# Mutations at the interface of a nanobody and a DUF3888 protein

The starting design was a 125-residue nanobody (VHH), modelled with its CDR2 and CDR3 loops against a DUF3888 domain-containing protein from Bacillales.

Target sequence: MKRIFLFFFCFLFLLTTTANANQPTKTEATRENLLEDAVIDLLQPQMYVAVKEFYGTTYDKAFQCLKVVDIKKLHHPGSWMFEATLEGMTYSGAHSPPHDIFTVTVKKVGKIIIGF

Starting design: DVQLVESGGGSVQAGGSLRLSCAASGKTSSIKAMGWFRQAPGKEREGVAAGLSSVDVSYYADSVKGRFTVSLDNAENTVYLQMNSLKPEDTALYYCAAHSSNIVPVLRAKPYDYWGQGTQVTVSS

Folding the sequences together gives this model.
Amino acid sequence: MKRIFLFFFCFLFLLTTTANANQPTKTEATRENLLEDAVIDLLQPQMYVAVKEFYGTTYDKAFQCLKVVDIKKLHHPGSWMFEATLEGMTYSGAHSPPHDIFTVTVKKVGKIIIGF
Amino acid sequence: DVQLVESGGGSVQAGGSLRLSCAASGKTSSIKAMGWFRQAPGKEREGVAAGLSSVDVSYYADSVKGRFTVSLDNAENTVYLQMNSLKPEDTALYYCAAHSSNIVPVLRAKPYDYWGQGTQVTVSS
């Protein structure tokens, strides 16, 4: 029962982006990559709600290839109501199946006033 | 409720093309995703392609990537499947499906609430 479940899909995708010379990789600490990672981190709990609903448990489940596929303000540009769509592929343990692509659309209502 | 009606199935030779259509009617404003599933005799129903209604993104089974294209026309509440370079293994009953949840595994059948009656696609060698 030895399968190498290193998910070369995301790794190969990153390799193809680095094959385009002078493009930053998604692993570089650019402002854009860090902001996307922060949005994913803050909204990722909603992905696990989906995992629990579909598999019946979150135990030994995780996501790979996480990204923000869309984010927009609702109503007008000054609004603090956001709708974001996250995408990720599930795995278990050491990147074992199931490998399902989940999309989760989250509407964020409310704000936190921090420092001013 | 939502009703789904497929059309465009038929028989073609290998290498040929078909375009499937699925028109949605009823409470269509509740639809969050639409997609295509297929089932060959003696096999489980499998996801083929799906798209989200609010975001221009599409998802494909590995077996059809580069050959099939799904598209949604939100104004007409219609999903299309353009099938090119058809192979005998694409022979199946093709179902249109839709769901109203914001949370899905996009190519698994279980979360989909609404189903059409299916249209047969037969690819001869």

All structures and binding changes described here were computed, not measured. Residues are numbered sequentially along each chain, without an antibody scheme.

CDR3 ran alongside a target strand, with binder N102, V104 and V106 forming backbone hydrogen bonds to target T105, T103 and I101, respectively. Binder P105, R108, K110 and P111 gathered around F54 on a target helix. From CDR2, L52, V55 and Y59 rested on the target's strands.

## Step 1: V57R/I103T

Binder V57 in CDR2 only grazed target V69, while I103 in CDR3 lay against target A50 and V104. For V57R/I103T, the model expected binding to rise, and both mutations were carried forward.

R57 packed against target V69 and formed a salt bridge with E87, despite the nearby positive charge of target K67. Binder T103 kept the isoleucine's partners. The salt bridge was a plausible source of the gain, but neither mutation was tested alone.

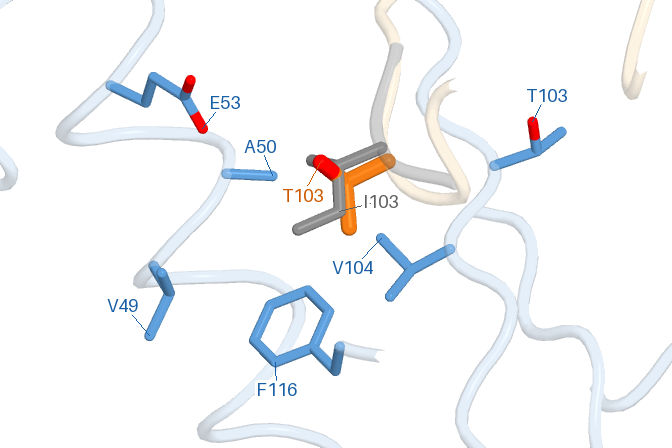
I103T near target A50 and V104, with the old side chain in gray, the new one in orange and target residues in blue. Throughout, dashed lines are the polar contacts of just the one model drawn; the text follows the consensus of the predictions, so the two can differ.

## Step 2: R108I

Binder R108 in CDR3 touched target F54 and formed a salt bridge with D100. Predicted affinity with R108I was lower than for the best design so far, and arginine stayed.

The variant could not be placed reliably on the target, so its contacts were unknown. A shorter, uncharged side chain cannot make the salt bridge, which probably contributed to the decline.

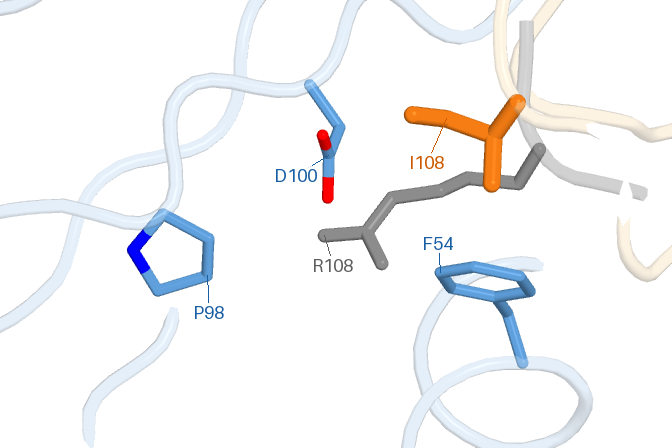
R108I beside target F54, P98 and D100.

## Step 3: T103V

Binder T103 sat between A50 on a target helix and V104 on a target strand. T103V yielded a binder computed to be about equivalent to the best design so far, and was not adopted.

Valine kept the contact with target A50 and exchanged target V104 for F116. Because valine and threonine have similar shapes, the result suggested that the hydroxyl mattered little here.

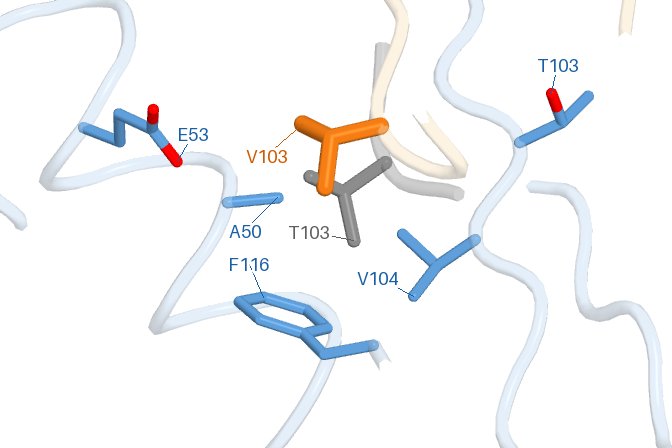
T103V among target A50, V104 and F116.

## Step 4: N102G

Binder N102 in CDR3 leaned on target T105 and shared a backbone hydrogen bond with it. In silico, the N102G variant's affinity was on par with the best design so far, and asparagine was retained.

Glycine lost the packing but preserved the hydrogen bond, and binder P105 picked up target D100. Position 102 therefore seemed to contribute mainly through its backbone.

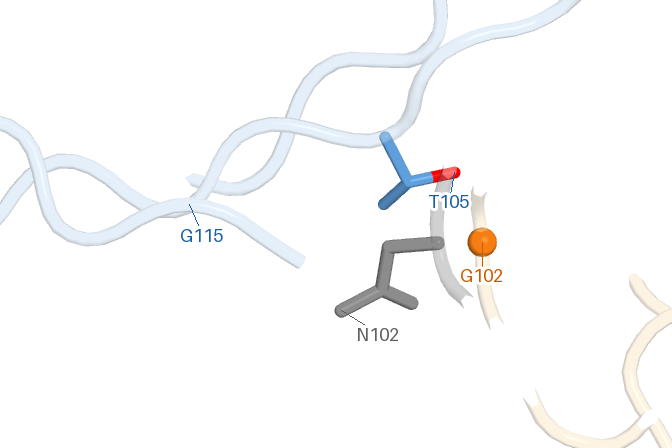
N102G next to target T105 and G115.

## Step 5: R57Y

Binder R57 lay on target V69, close to K67 and paired with E87. With R57Y swapped in, the nanobody ended up a weaker binder in the prediction, so the mutation was dropped.

No dependable bound structure emerged. Tyrosine would remove any repulsion from target K67 but also the salt bridge to E87, and the attraction may have been the more important of the two.

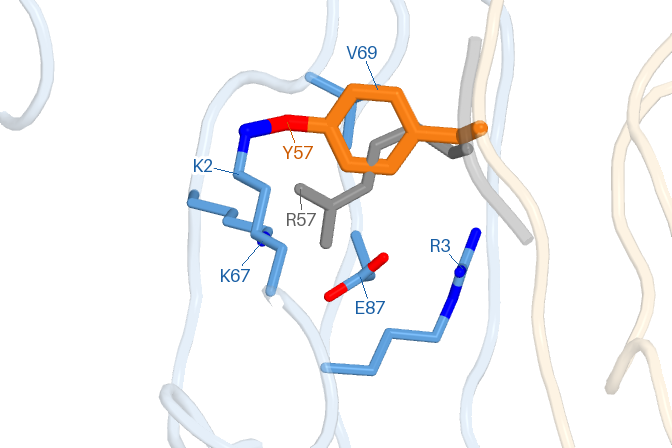
R57Y with target K67, V69 and E87.

## Step 6: P105L

Binder P105 in CDR3 rested against the aromatic target residues F54 and F102. The P105L variant was expected to bind about as well as the best design so far, and was not kept.

Leucine touched the same pair. Elsewhere, binder Y59 and V106 lost their packing against target T103, and binder T103 lost target V104. Extra hydrophobic bulk alone apparently offered no net advantage.

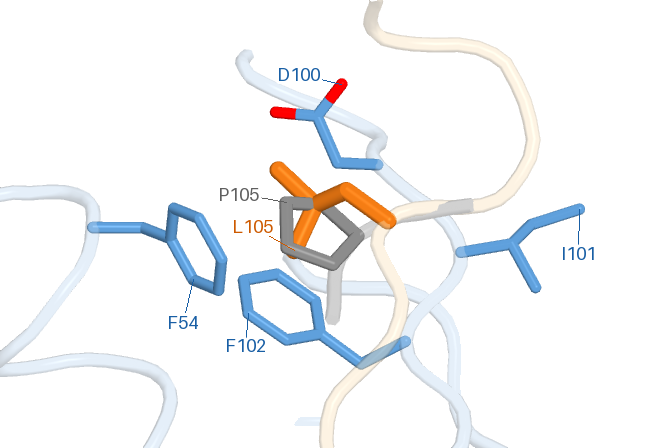
P105L near target F54, D100 and F102.

## Step 7: P105I

The same binder proline, contacting target F54 and F102, was next replaced with isoleucine. The model expected P105I to strengthen binding, and the variant became the best design so far.

I105 touched both aromatic residues and also target D100, while the contacts lost elsewhere matched those lost with leucine. Unlike leucine, isoleucine branches at the β-carbon. That shape may have fitted the site better, or favored the extended backbone used in strand pairing.

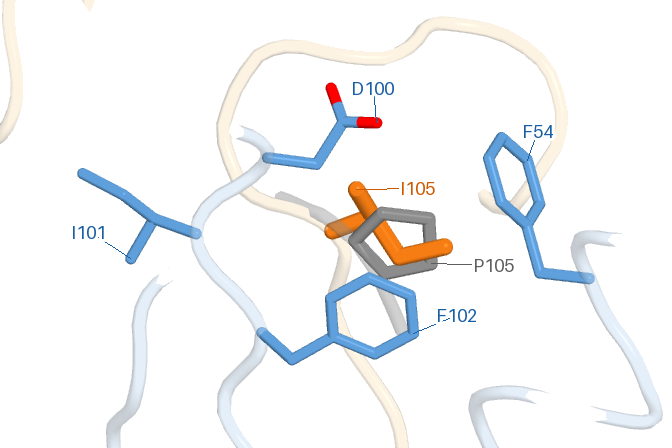
P105I near target F54, D100 and F102.

## Step 8: I105V/V106S

Binder I105 contacted target F54, D100 and F102, and its neighbor V106 met target I101 through packing and a backbone hydrogen bond. Predicted affinity with I105V/V106S was far lower than for the best design so far, and the pair was discarded.

The modelled complex was too uncertain to assign contacts. Both mutations removed nonpolar surface, and serine also favors strands less than valine does, but this step alone could not apportion the loss.

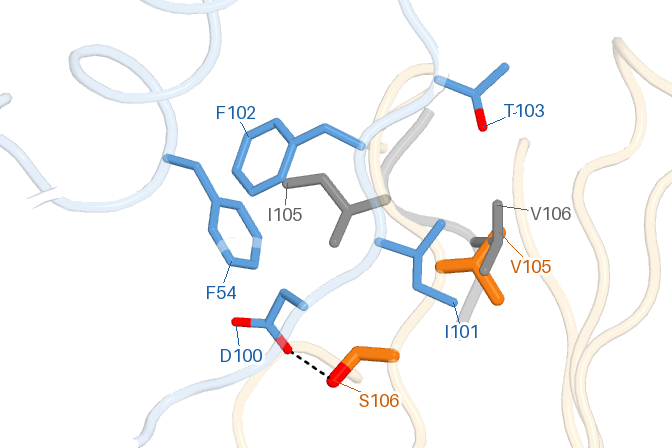
I105V/V106S alongside target F54, D100, I101 and F102.

## Step 9: V104N

Binder V104 in CDR3 was joined to target T103 by a backbone hydrogen bond. V104N yielded a tighter binder in the model and was carried forward.

Asparagine made the same bond. Farther away, binder S54 gained a hydrogen bond to target D70, while binder L52 and P111 lost their contacts with target T103 and F54, respectively. The nanobody may have shifted, but the contacts at the mutated position did not explain the gain.

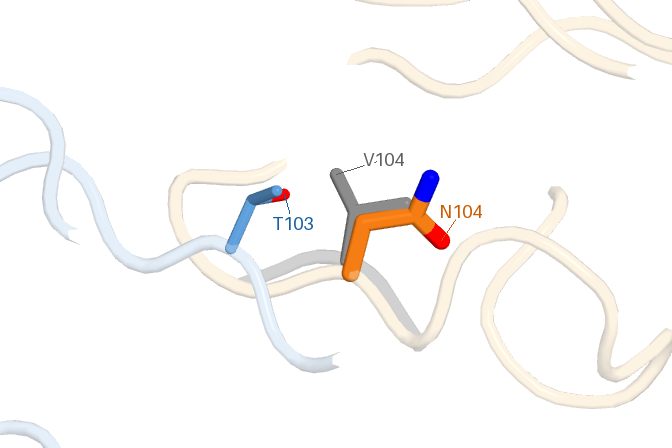
V104N opposite target T103.

## Step 10: K110R

Binder K110 in CDR3 lay against target F54. The computed affinity of the K110R variant roughly matched that of the best design so far, and lysine remained.

Arginine preserved the packing and added a hydrogen bond to the backbone of target F54. Either long side chain seemed able to cover the ring, and the new bond may have done little more than replace one to water.

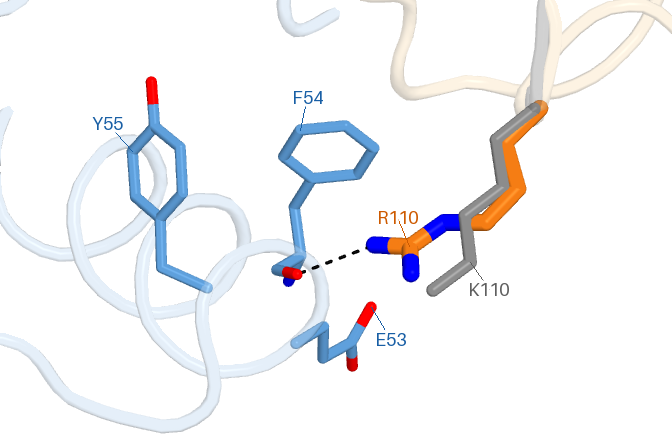
K110R beside target E53, F54 and Y55.

## Step 11: S54H/Y59N

In CDR2, binder S54 hydrogen-bonded to target D70, while binder Y59 hydrogen-bonded to target E87 and packed against E87 and I101. Swapping in S54H/Y59N left a weaker predicted binder, and neither mutation was kept.

H54 found no stable partner. N59 still bonded to target E87 and touched I101 but no longer packed against E87, and binder L52 gained target V69. Loss of the serine's bond, the aromatic ring or both could have been responsible.

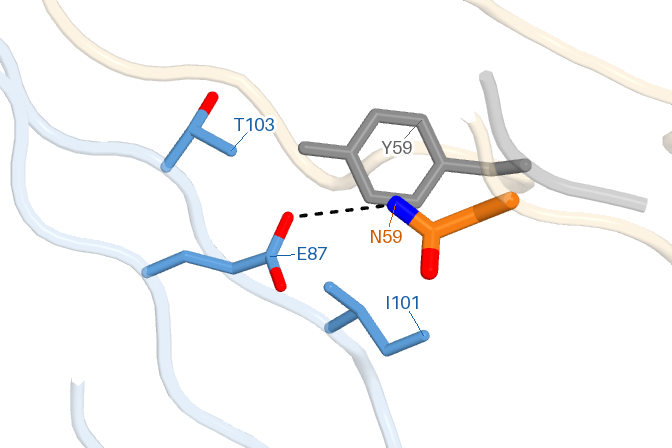
Y59N with target E87, I101 and T103.

## Step 12: K32A/T103G

Binder K32 in CDR1 only brushed target T105, and binder T103 rested on target A50. The K32A/T103G variant was expected to bind much less tightly than the best design so far, and was set aside.

A32 made no lasting contact, and G103 merely skimmed target T103 and V104. Binder S54 lost its bond to target D70, and binder N102 its packing against target T105. Glycine plausibly left a gap and loosened CDR3, although a contribution from K32A could not be excluded.

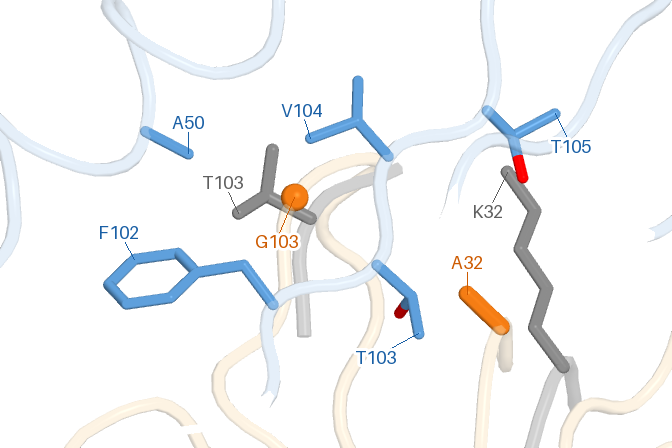
K32A/T103G with target A50, T103, V104 and T105.

## Step 13: I105V

Binder I105, still touching target F54, D100 and F102, was shortened to valine, this time with binder V106 intact. For I105V, the model expected binding to rise, and the mutation was adopted.

Valine kept all of those partners, and binder P111 regained target F54. The smaller β-branched residue may have let the loop settle more closely around the ring. This also implicated V106S in the large loss at step 8, although that variant lacked V104N.

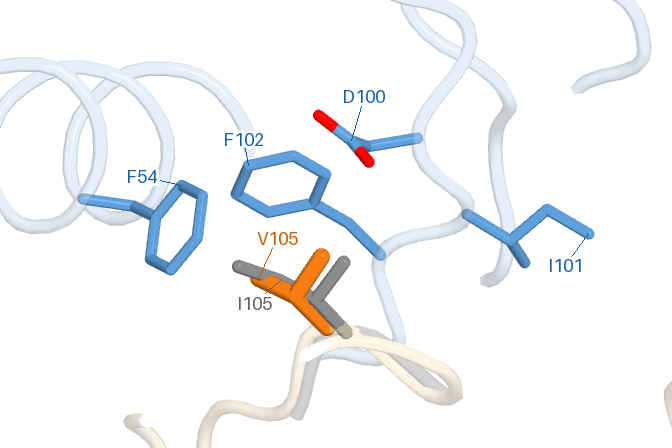
I105V near target F54, D100 and F102.

## Step 14: V105P/P111G

Binder V105 and P111 both contacted target F54, with V105 also reaching target D100 and F102. Modelled affinity with V105P/P111G was far lower than for the best design so far, so both were rejected.

P105 did not reach target D100, and G111 scarcely met F54. Binder S54 lost its bond to target D70, although binder L52 and T103 gained packing. Proline had already proved less favorable at position 105, and glycine probably added flexibility while uncovering the ring, but their shares were not separated.

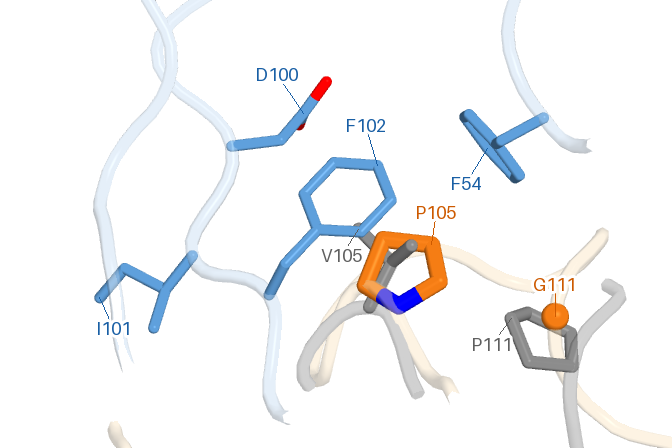
V105P/P111G around target F54, D100 and F102.

## Step 15: Y59L

Binder Y59 lay across target E87 and I101 and hydrogen-bonded to E87. Y59L yielded a much looser binder in the prediction, and tyrosine was retained.

Leucine touched only target I101. Binder S54 and R57 also lost their contacts with target D70 and V69, respectively, while binder L52 regained target T103. Tyrosine's ring and hydroxyl therefore appeared to engage E87 and help position the rest of CDR2.

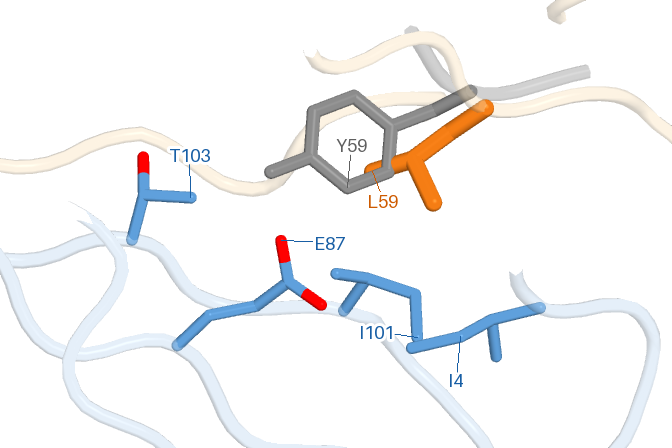
Y59L with target E87, I101 and T103.

## The final design: V57R/I103T/V104N/P105V

The best design overall was the one from step 13. It was predicted to bind far better than the starting design, and its interface was modelled with confidence.

Final design: DVQLVESGGGSVQAGGSLRLSCAASGKTSSIKAMGWFRQAPGKEREGVAAGLSSVDRSYYADSVKGRFTVSLDNAENTVYLQMNSLKPEDTALYYCAAHSSNTNVVLRAKPYDYWGQGTQVTVSS

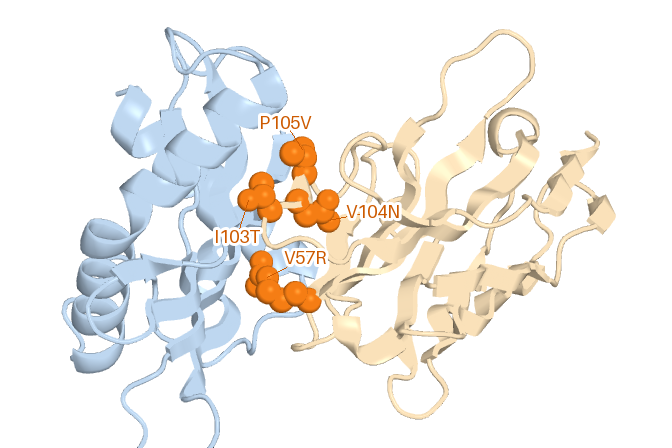
The final complex, with the target in pale blue, the binder in pale orange and side chains that differ from the start as orange spheres.

## What the predictions favored

The predictions favored a CDR3 whose positions 102, 104 and 106 paired through the backbone with the target strand from I101 to T105. Binder position 102 tolerated glycine, and 104 did better with asparagine than valine for unclear reasons. Small β-branched residues suited the other binder positions in this stretch: threonine or valine at 103 against target A50, valine at 105 against F54, D100 and F102, and valine at 106 against I101.

Around this core, the model preferred binder R57 and R108 opposite target E87 and D100, with binder Y59 also engaging E87. Binder P111 and either lysine or arginine at 110 covered target F54, and binder S54 bonded to target D70.

The predictions argued against the uncharged replacements tried at binder 57 and 108, and strongly against leucine at 59. Serine at 106, glycine at 103 or 111, and S54H/Y59N also looked unfavorable, though that evidence came only from paired mutations.